# A minibinder on the helices and loops of an HNH endonuclease

The surface this binder covers is a stretch of helices and adjoining loops on an HNH endonuclease from Bacillota. The binder is a 70-residue miniprotein with three helices, and every swap is made in it. All structures and changes in binding come from computation, not from measurement.

Target: MLKKVSIKTKKEDIVDYWFTNIDESDFSVDASEALERCWRCGYKRKLQRCHIIPDSLGGKDEPSNYVLLCERCHIDNPNVNDTEIMWDWLKAYKVSIYDTFWSIQGIQEYKRIYGKSINEEFIERNVKEEDIGVFKNMLKSELDKTSWHYGHPYLNVATIAALYRMTLKKWDELMRSKVNL

Starting design: SRLVAVRMAYALSLEIKRAAARRNGFADIAAFDEFLSRRERRFDDRLDDPGELDPYERRVHRELLRALDQ

Here is the predicted structure of the unmutated complex.
């Protein structure tokens, strides 16, 4: 190939650079999964090379100026001329367990909206271990009543919080009907 | 109590994952569903005694507890 490849950074080079220079324990992914999983949410997704310092602010096309994020997380990344802030953001959003990020965000969104955690809601209702099957079935039914944004292969955080709320409301309706019988 | 709430949140999150997989037409939907069911049963079997959880499962247990308390 006659053309120099000096201006286009490969995903493999980004992973190799960073996973010899950072402490993996601070982040959602480890080196073995970093080509396949978003560095913020940890989900297996198509990854984008995301500038740490944007081109418009003088960012260079080199491995040290990229992280790998899915489209969903890339929309939210910091776009500033300060390299530390990307890492502050990724550390703050670390999850230890793959495939839990968006469920956790939904739980946190519930608390933001309703002022109580889901845990508090369950405790107040004296929910017991044998009730888990009932709750699973109610949530499955409420999922059928959701609408998903066109072109988005995921349930957004506000809808996840709403599902928890709708399920709690169904539980309360069930408990009221038992008392009235 | 708190352990029941953790179990509930985990079980419900898996149902959301199943629904997403179904909606997106994953080719291996049955295998994915079996994988999630195995992890749910393993998590439930060890929830009362985290000391028997392997390192990965212990991290799940701690992370879900932390998220529920925030």
């Amino acid at each position: 190939m006659l053309k120099k490849v000096s201006i286009k950074t490969k995903k493999e080079d980004i992973v190799d650079y960073w996973f010899t220079n950072i402490d993996e324990s601070d982040f959602s992914v480890d080196a073995s999964e970093a080509l396949e999983r978003c560095w913020r949410c940890g989900y297996k997704r198509k990854l984008q090379r995301c500038h740490i310092i944007p081109d418009s602010l003088g960012g260079k096309d080199e491995p040290s100026n990229y992280v790998l994020l899915c489209e969903r997380c890339h929309i939210d990344n910091p776009n500033v001329n300060d390299t530390e802030i990307m890492w502050d953001w990724l550390k703050a959003y670390k999850v230890s367990i793959y495939d839990t990020f968006w469920s956790i965000q939904g739980i946190q969104e519930y608390k933001r909206i309703y002022g109580k955690s889901i845990n508090e809601e369950f405790i107040e209702r004296n929910v017991k271990e044998e009730d888990i099957g009932v709750f699973k079935n109610m949530l499955k039914s409420e999922l059928d009543k959701t609408s998903w944004h066109y072109g988005h292969p995921y349930l957004n955080v506000a809808t996840i919080a709403a599902l928890y709320r709708m399920t709690l409301k169904k539980w309360d309706e069930l408990m009221r009907s038992k008392v009235n019988l | 109590s708190r352990l029941v709430a953790v179990r509930m949140a985990y079980a419900l999150s898996l149902e959301i994952k199943r629904a997403a997989a179904r909606r997106n037409g994953f080719a291996d939907i049955a295998a994915f569903d079996e994988f999630l069911s195995r992890r749910e049963r393993r998590f439930d079997d060890r929830l009362d005694d985290p000391g028997e959880l392997d390192p990965y499962e212990r991290r799940v247990h701690r992370e879900l507890l932390r998220a529920l308390d925030q």

## Helices 1 and 3

Problem: Trial 1 puts M8K in helix 1 and Y56L in helix 3 of the starting design. What happens?

Solution: The result is a predicted loss, so the starting design stays. Neither version docks in a reliable position, leaving no contacts to explain the difference.

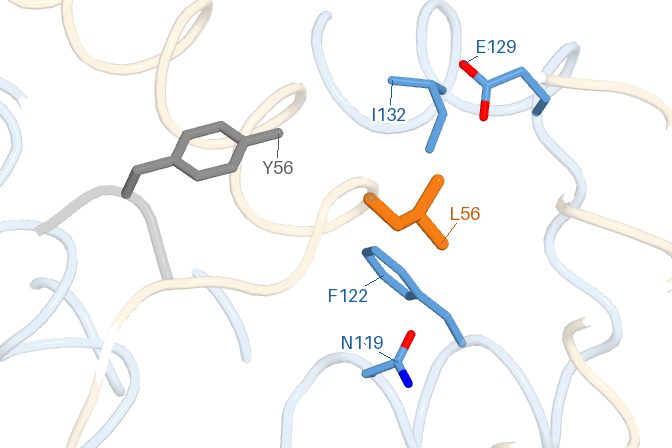
Y56L with target N119, F122, E129 and I132, the old binder laid onto the new pose (old side chain gray, new one orange, target blue). Here and below, any dashes link polar atoms that lie close in one sampled model; the discussion ignores those that don't recur across predictions.

Problem: How do V4I and S13T, both in helix 1, fare in trial 2?

Solution: They bring a predicted gain and are kept. The binder now has a well-defined placement, with I4 against target V127, K128, E129 and I132, and T13 hydrogen-bonded to target S103. Each swap adds a carbon that may improve the fit, but their effects cannot be separated.

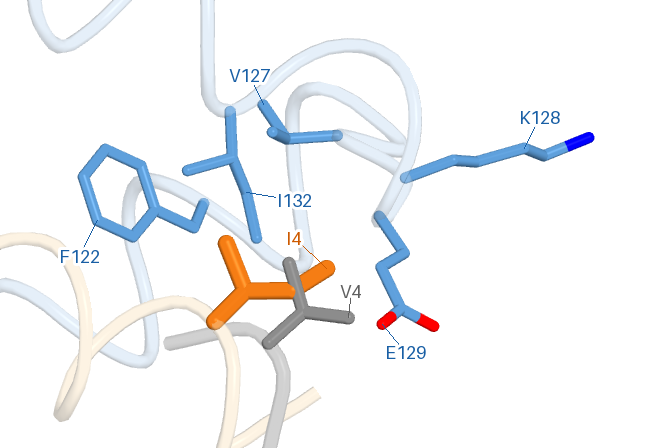
V4I with target F122, V127, K128, E129 and I132.

## Helix 2 and the middle of helix 1

Problem: Trial 3 makes F32W and E40N in helix 2. Which way does the prediction move?

Solution: It moves toward a loss, and the placement becomes uncertain. F32 has no lasting contact with the target, whereas E40 forms a salt bridge with target K136 that neutral asparagine cannot reproduce.

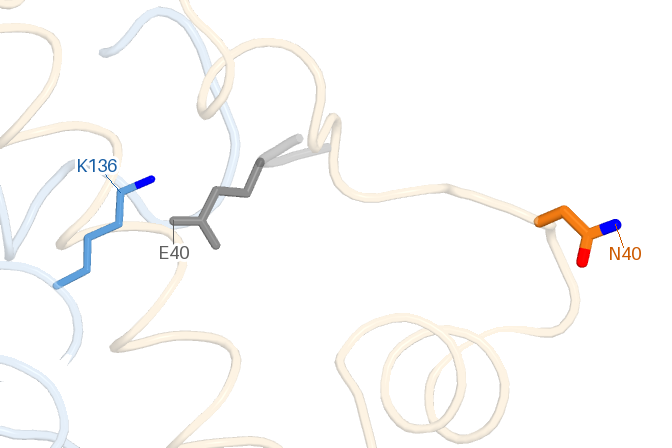
E40N with target K136, the variant laid onto the earlier design's pose.

Problem: What follows from A9Q and T13P in helix 1, in trial 4?

Solution: A predicted loss follows, with no reliable docking. A9 grazes target I107 and Y164, where glutamine may lack room. Proline removes the hydroxyl that T13 offers target S103 and tends to disrupt helices. Either swap could be responsible.

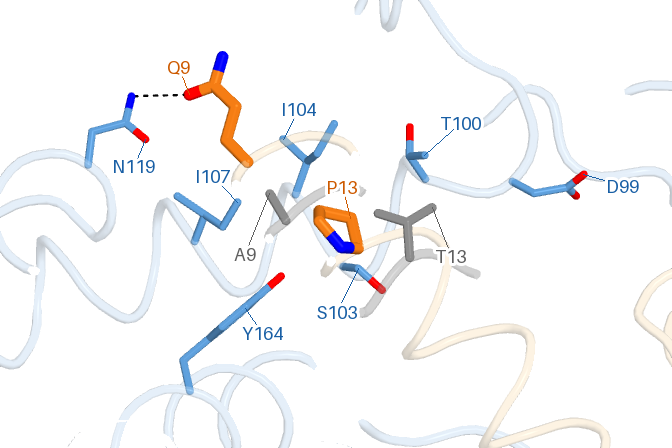
A9Q and T13P with target S103, I104, I107 and Y164.

Problem: In trial 5, what does E40N do alone?

Solution: It causes a large predicted loss. The binder's placement is again uncertain, this time without F32W, which suggests that the salt bridge to target K136 helps hold it in position.

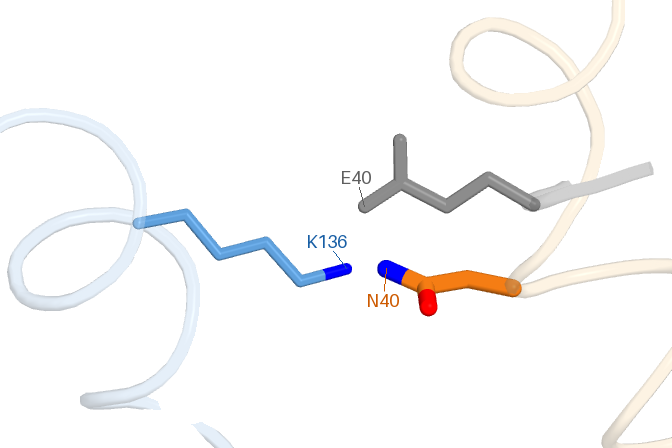
E40N with target K136, the variant laid onto the earlier design's pose.

Problem: Trial 6 pairs I16W with K17I in helix 1. What is the outcome?

Solution: The predicted loss is large, and no dependable pose remains. I16 nestles against target L155 and I160, a spot that may be too tight for tryptophan. Isoleucine at 17 also cannot replace lysine's salt bridge with target D99.

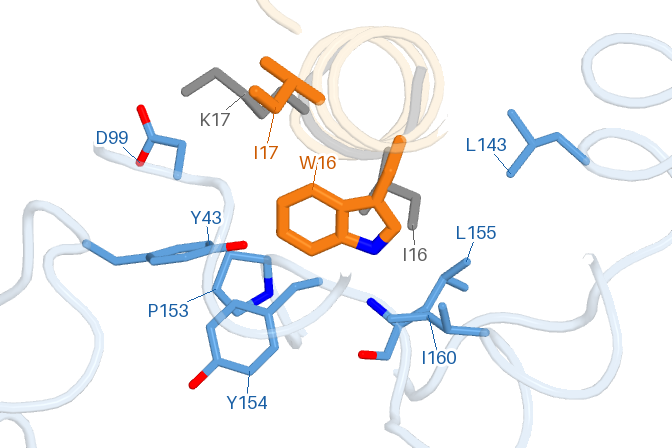
I16W and K17I with target D99, L155 and I160.

## Around the three-helix bundle

Problem: Trial 7 combines E52Q in a loop with V60L in helix 3. How does it compare?

Solution: This is a predicted gain, and both swaps carry forward. Position 52 makes no persistent target contact either way. V60 rests on target T100, while L60 only brushes I97 and T100, so the contacts do not explain the gain.

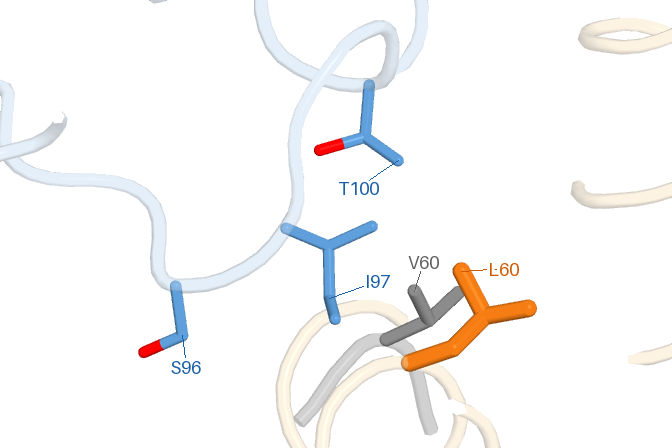
V60L with target S96, I97 and T100.

Problem: Trial 8 applies E40N to this updated design. What results?

Solution: Once more there is a large predicted loss. E40 still pairs with target K136 in the best design so far, and the asparagine variant again fails to settle in a clear position.

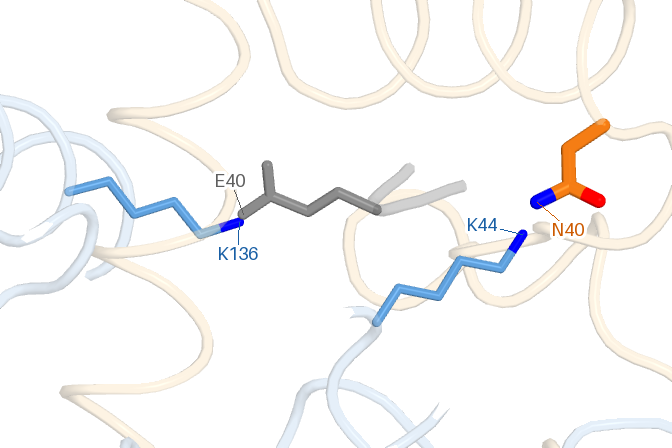
E40N with target K44 and K136, the variant laid onto the earlier design's pose.

Problem: What do S1D at the chain's start and A11L in helix 1 do in trial 9?

Solution: Together they give a large predicted loss and an unreliable placement. S1 only skims target N119, but A11 sits against target K136. Leucine may crowd that lysine, although the new charge at position 1 could also contribute.

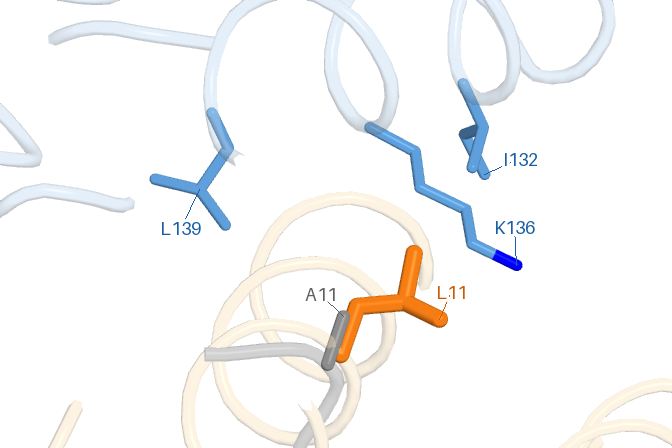
A11L with target I132, K136 and L139.

Problem: Trial 10 makes a single swap in helix 1, E15G. What is its effect?

Solution: A gain is predicted, and G15 is kept. E15 lies against target K140, whereas glycine just grazes target L143, and binder N24 now meets target P153. Glycine usually destabilizes helices, but here removing the side chain may let helix 1 seat better.

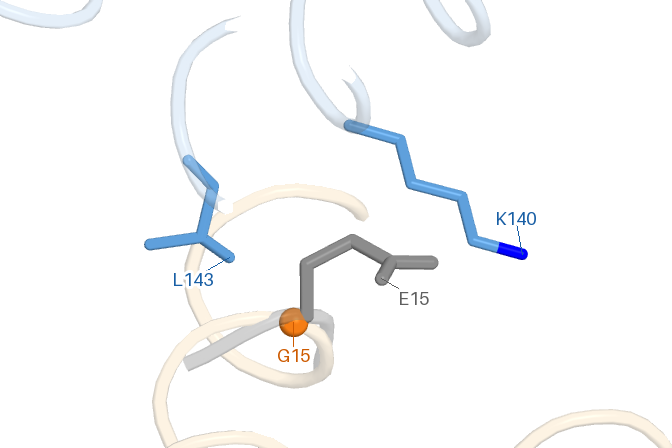
E15G with target K140 and L143.

Problem: How does E63W in helix 3 fare in trial 11?

Solution: It produces a large predicted loss. E63 fits against target V95, S96 and I104 and hydrogen-bonds to S96. Tryptophan lies against V95, T100 and I104 but loses that bond. Binder T13 and A67 also lose their packing on target S103 and I107, respectively, suggesting that the ring displaces the binder.

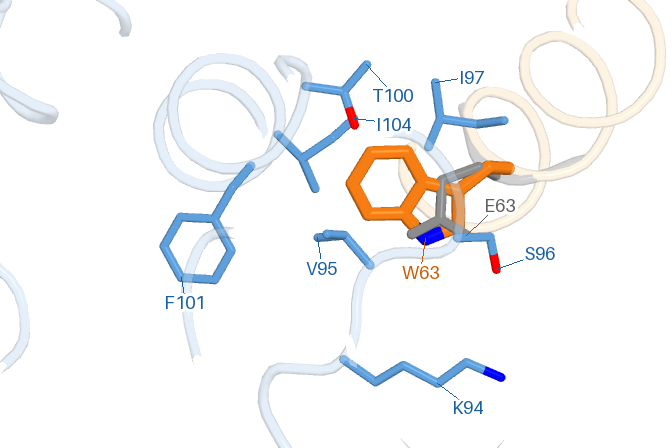
E63W with target V95, S96, T100 and I104.

## Along helix 1 and its neighbors

Problem: Trial 12 brings R7K and N24Q into helix 1. What changes?

Solution: The pair yields a predicted gain and joins the best design so far. K7 keeps arginine's salt bridge with target E129 and adds contact with I132. Q24 has a lighter touch on target P153 than N24, but binder A20 now rests there. Binder E63 gains target I97, while binder L68 leaves target I107. Neither swap can be credited alone.

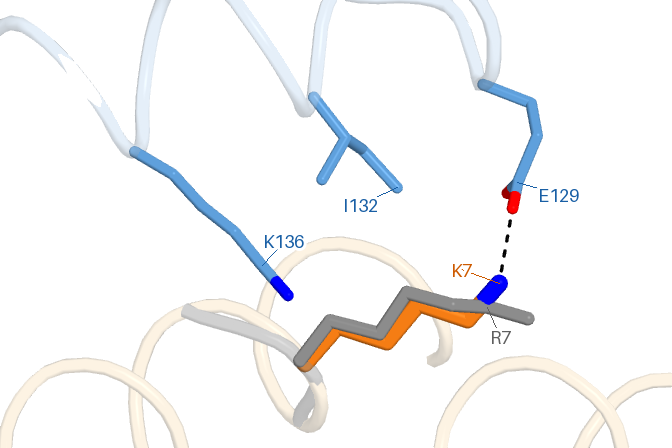
R7K with target E129, I132 and K136.

Problem: What comes of S1L at the chain's start and K17H in helix 1, in trial 13?

Solution: The prediction is a loss. Position 1 skims target N119 and I123 either way. H17 lies against target Y43 and D99 and hydrogen-bonds to the D99 backbone, but the salt bridge is gone. Binder E63 also trades its bonds to the target's S96 and I97 backbone for another bond to S96. The missing charge is a plausible cause.

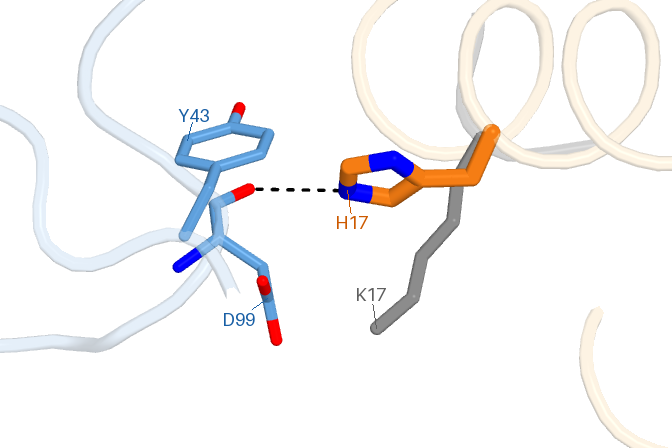
K17H with target Y43 and D99.

Problem: Trial 14 makes R2K and K7S in helix 1. Where does that leave binding?

Solution: It leaves a predicted loss. K2 touches target N119 just as R2 does. S7 hydrogen-bonds to target K136 but gives up the E129 salt bridge and the I132 contact, and binder E63 lets go of target I97 and T100. Position 7 probably needs a long, positive side chain.

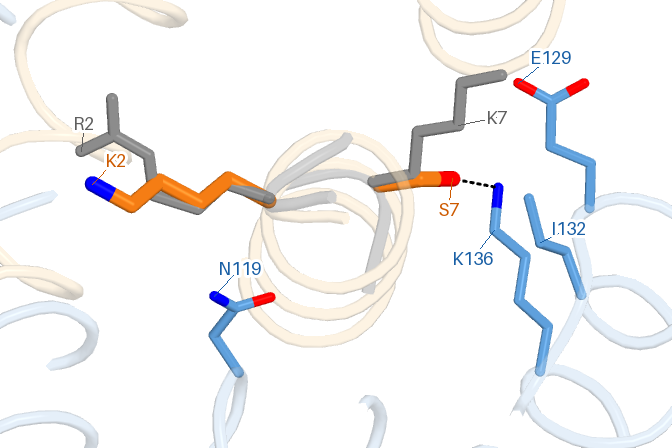
R2K and K7S with target N119, E129, I132 and K136.

Problem: What happens with I4W in helix 1 and L60E in helix 3, in trial 15?

Solution: A large loss is predicted. W4 retains target F122, V127 and I132, but binder R2 and A5 leave target N119, as though the ring shifts the helix. L60, which by now rests on target I97, becomes a charged residue with no stable target partner. Both swaps may hurt.

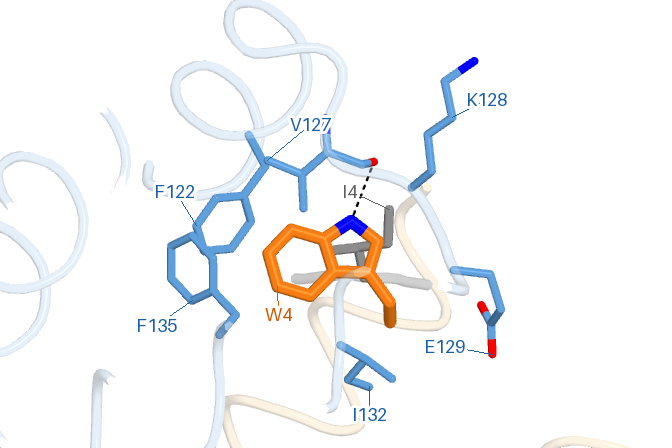
I4W with target F122, V127, K128, E129 and I132.

Problem: Trial 16 makes M8S alone in helix 1. What is the result?

Solution: The swap is a predicted loss. M8 reaches among target F122, F135, K136 and L139. Serine keeps only F135, and despite a new hydrogen bond to target Y164, it probably leaves this largely nonpolar pocket underfilled.

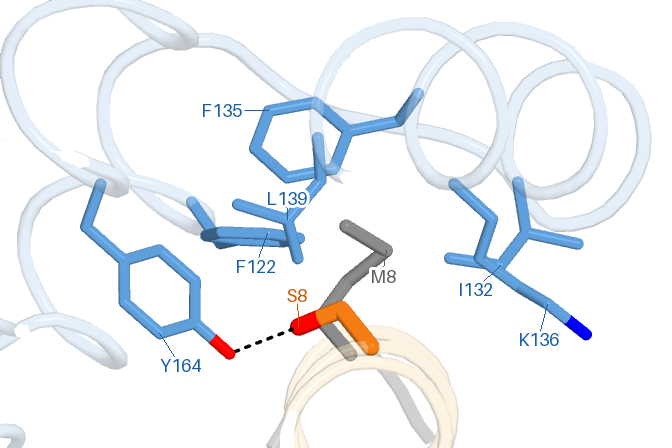
M8S with target F122, F135, K136, L139 and Y164.

Problem: How do L12V in helix 1 and E40A in helix 2 fare in trial 17?

Solution: They register a predicted loss. L12 contacts target L139, L163 and Y164, and the shorter valine misses L163. A40 merely grazes target K136, without the salt bridge. The binder still docks, so that bridge seems helpful but not essential for a defined pose.

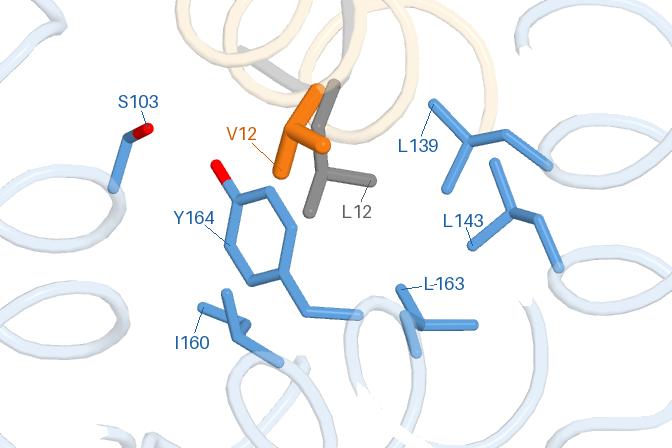
L12V with target L139, L163 and Y164.

## The whole interface

The best design overall comes from trial 12 and carries V4I, R7K, S13T, E15G, N24Q, E52Q and V60L. It shows a large predicted gain over the start, with a confidently modelled interface.

Final design: SRLIAVKMAYALTLGIKRAAARRQGFADIAAFDEFLSRRERRFDDRLDDPGQLDPYERRLHRELLRALDQ

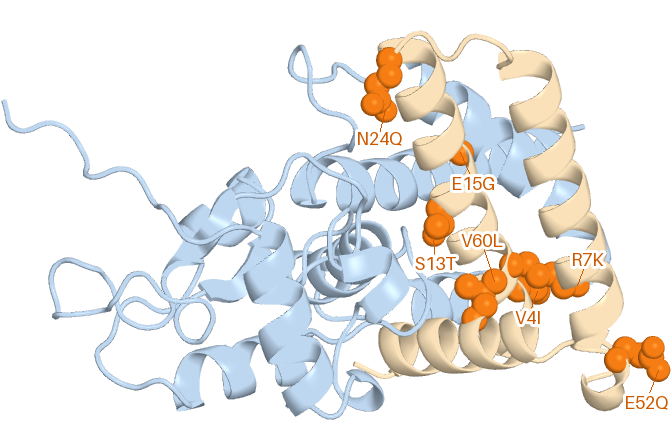
The final complex, with the target pale blue, the binder pale orange and side chains that differ from the start as orange spheres.

The predictions favor medium-sized nonpolar side chains along binder helix 1: I4 by target F122 and V127, M8 by F135 and L139, L12 by L163 and Y164, and I16 by L155 and I160. They also favor small residues at 11 and 15, and threonine at 13 beside target S103.

Around this core, they favor complementary charges: binder K7 with target E129, K17 with D99, and E40 with K136. On helix 3, L60 rests on target I97, while E63 hydrogen-bonds to T100 and the backbone of S96 and I97.

The clearest things to avoid, each tested alone, are asparagine at 40, tryptophan at 63 and serine at 8. Paired swaps also caution against tryptophan at 4 or 16, proline at 13, glutamate at 60, and removing the positive charge at 7 or 17.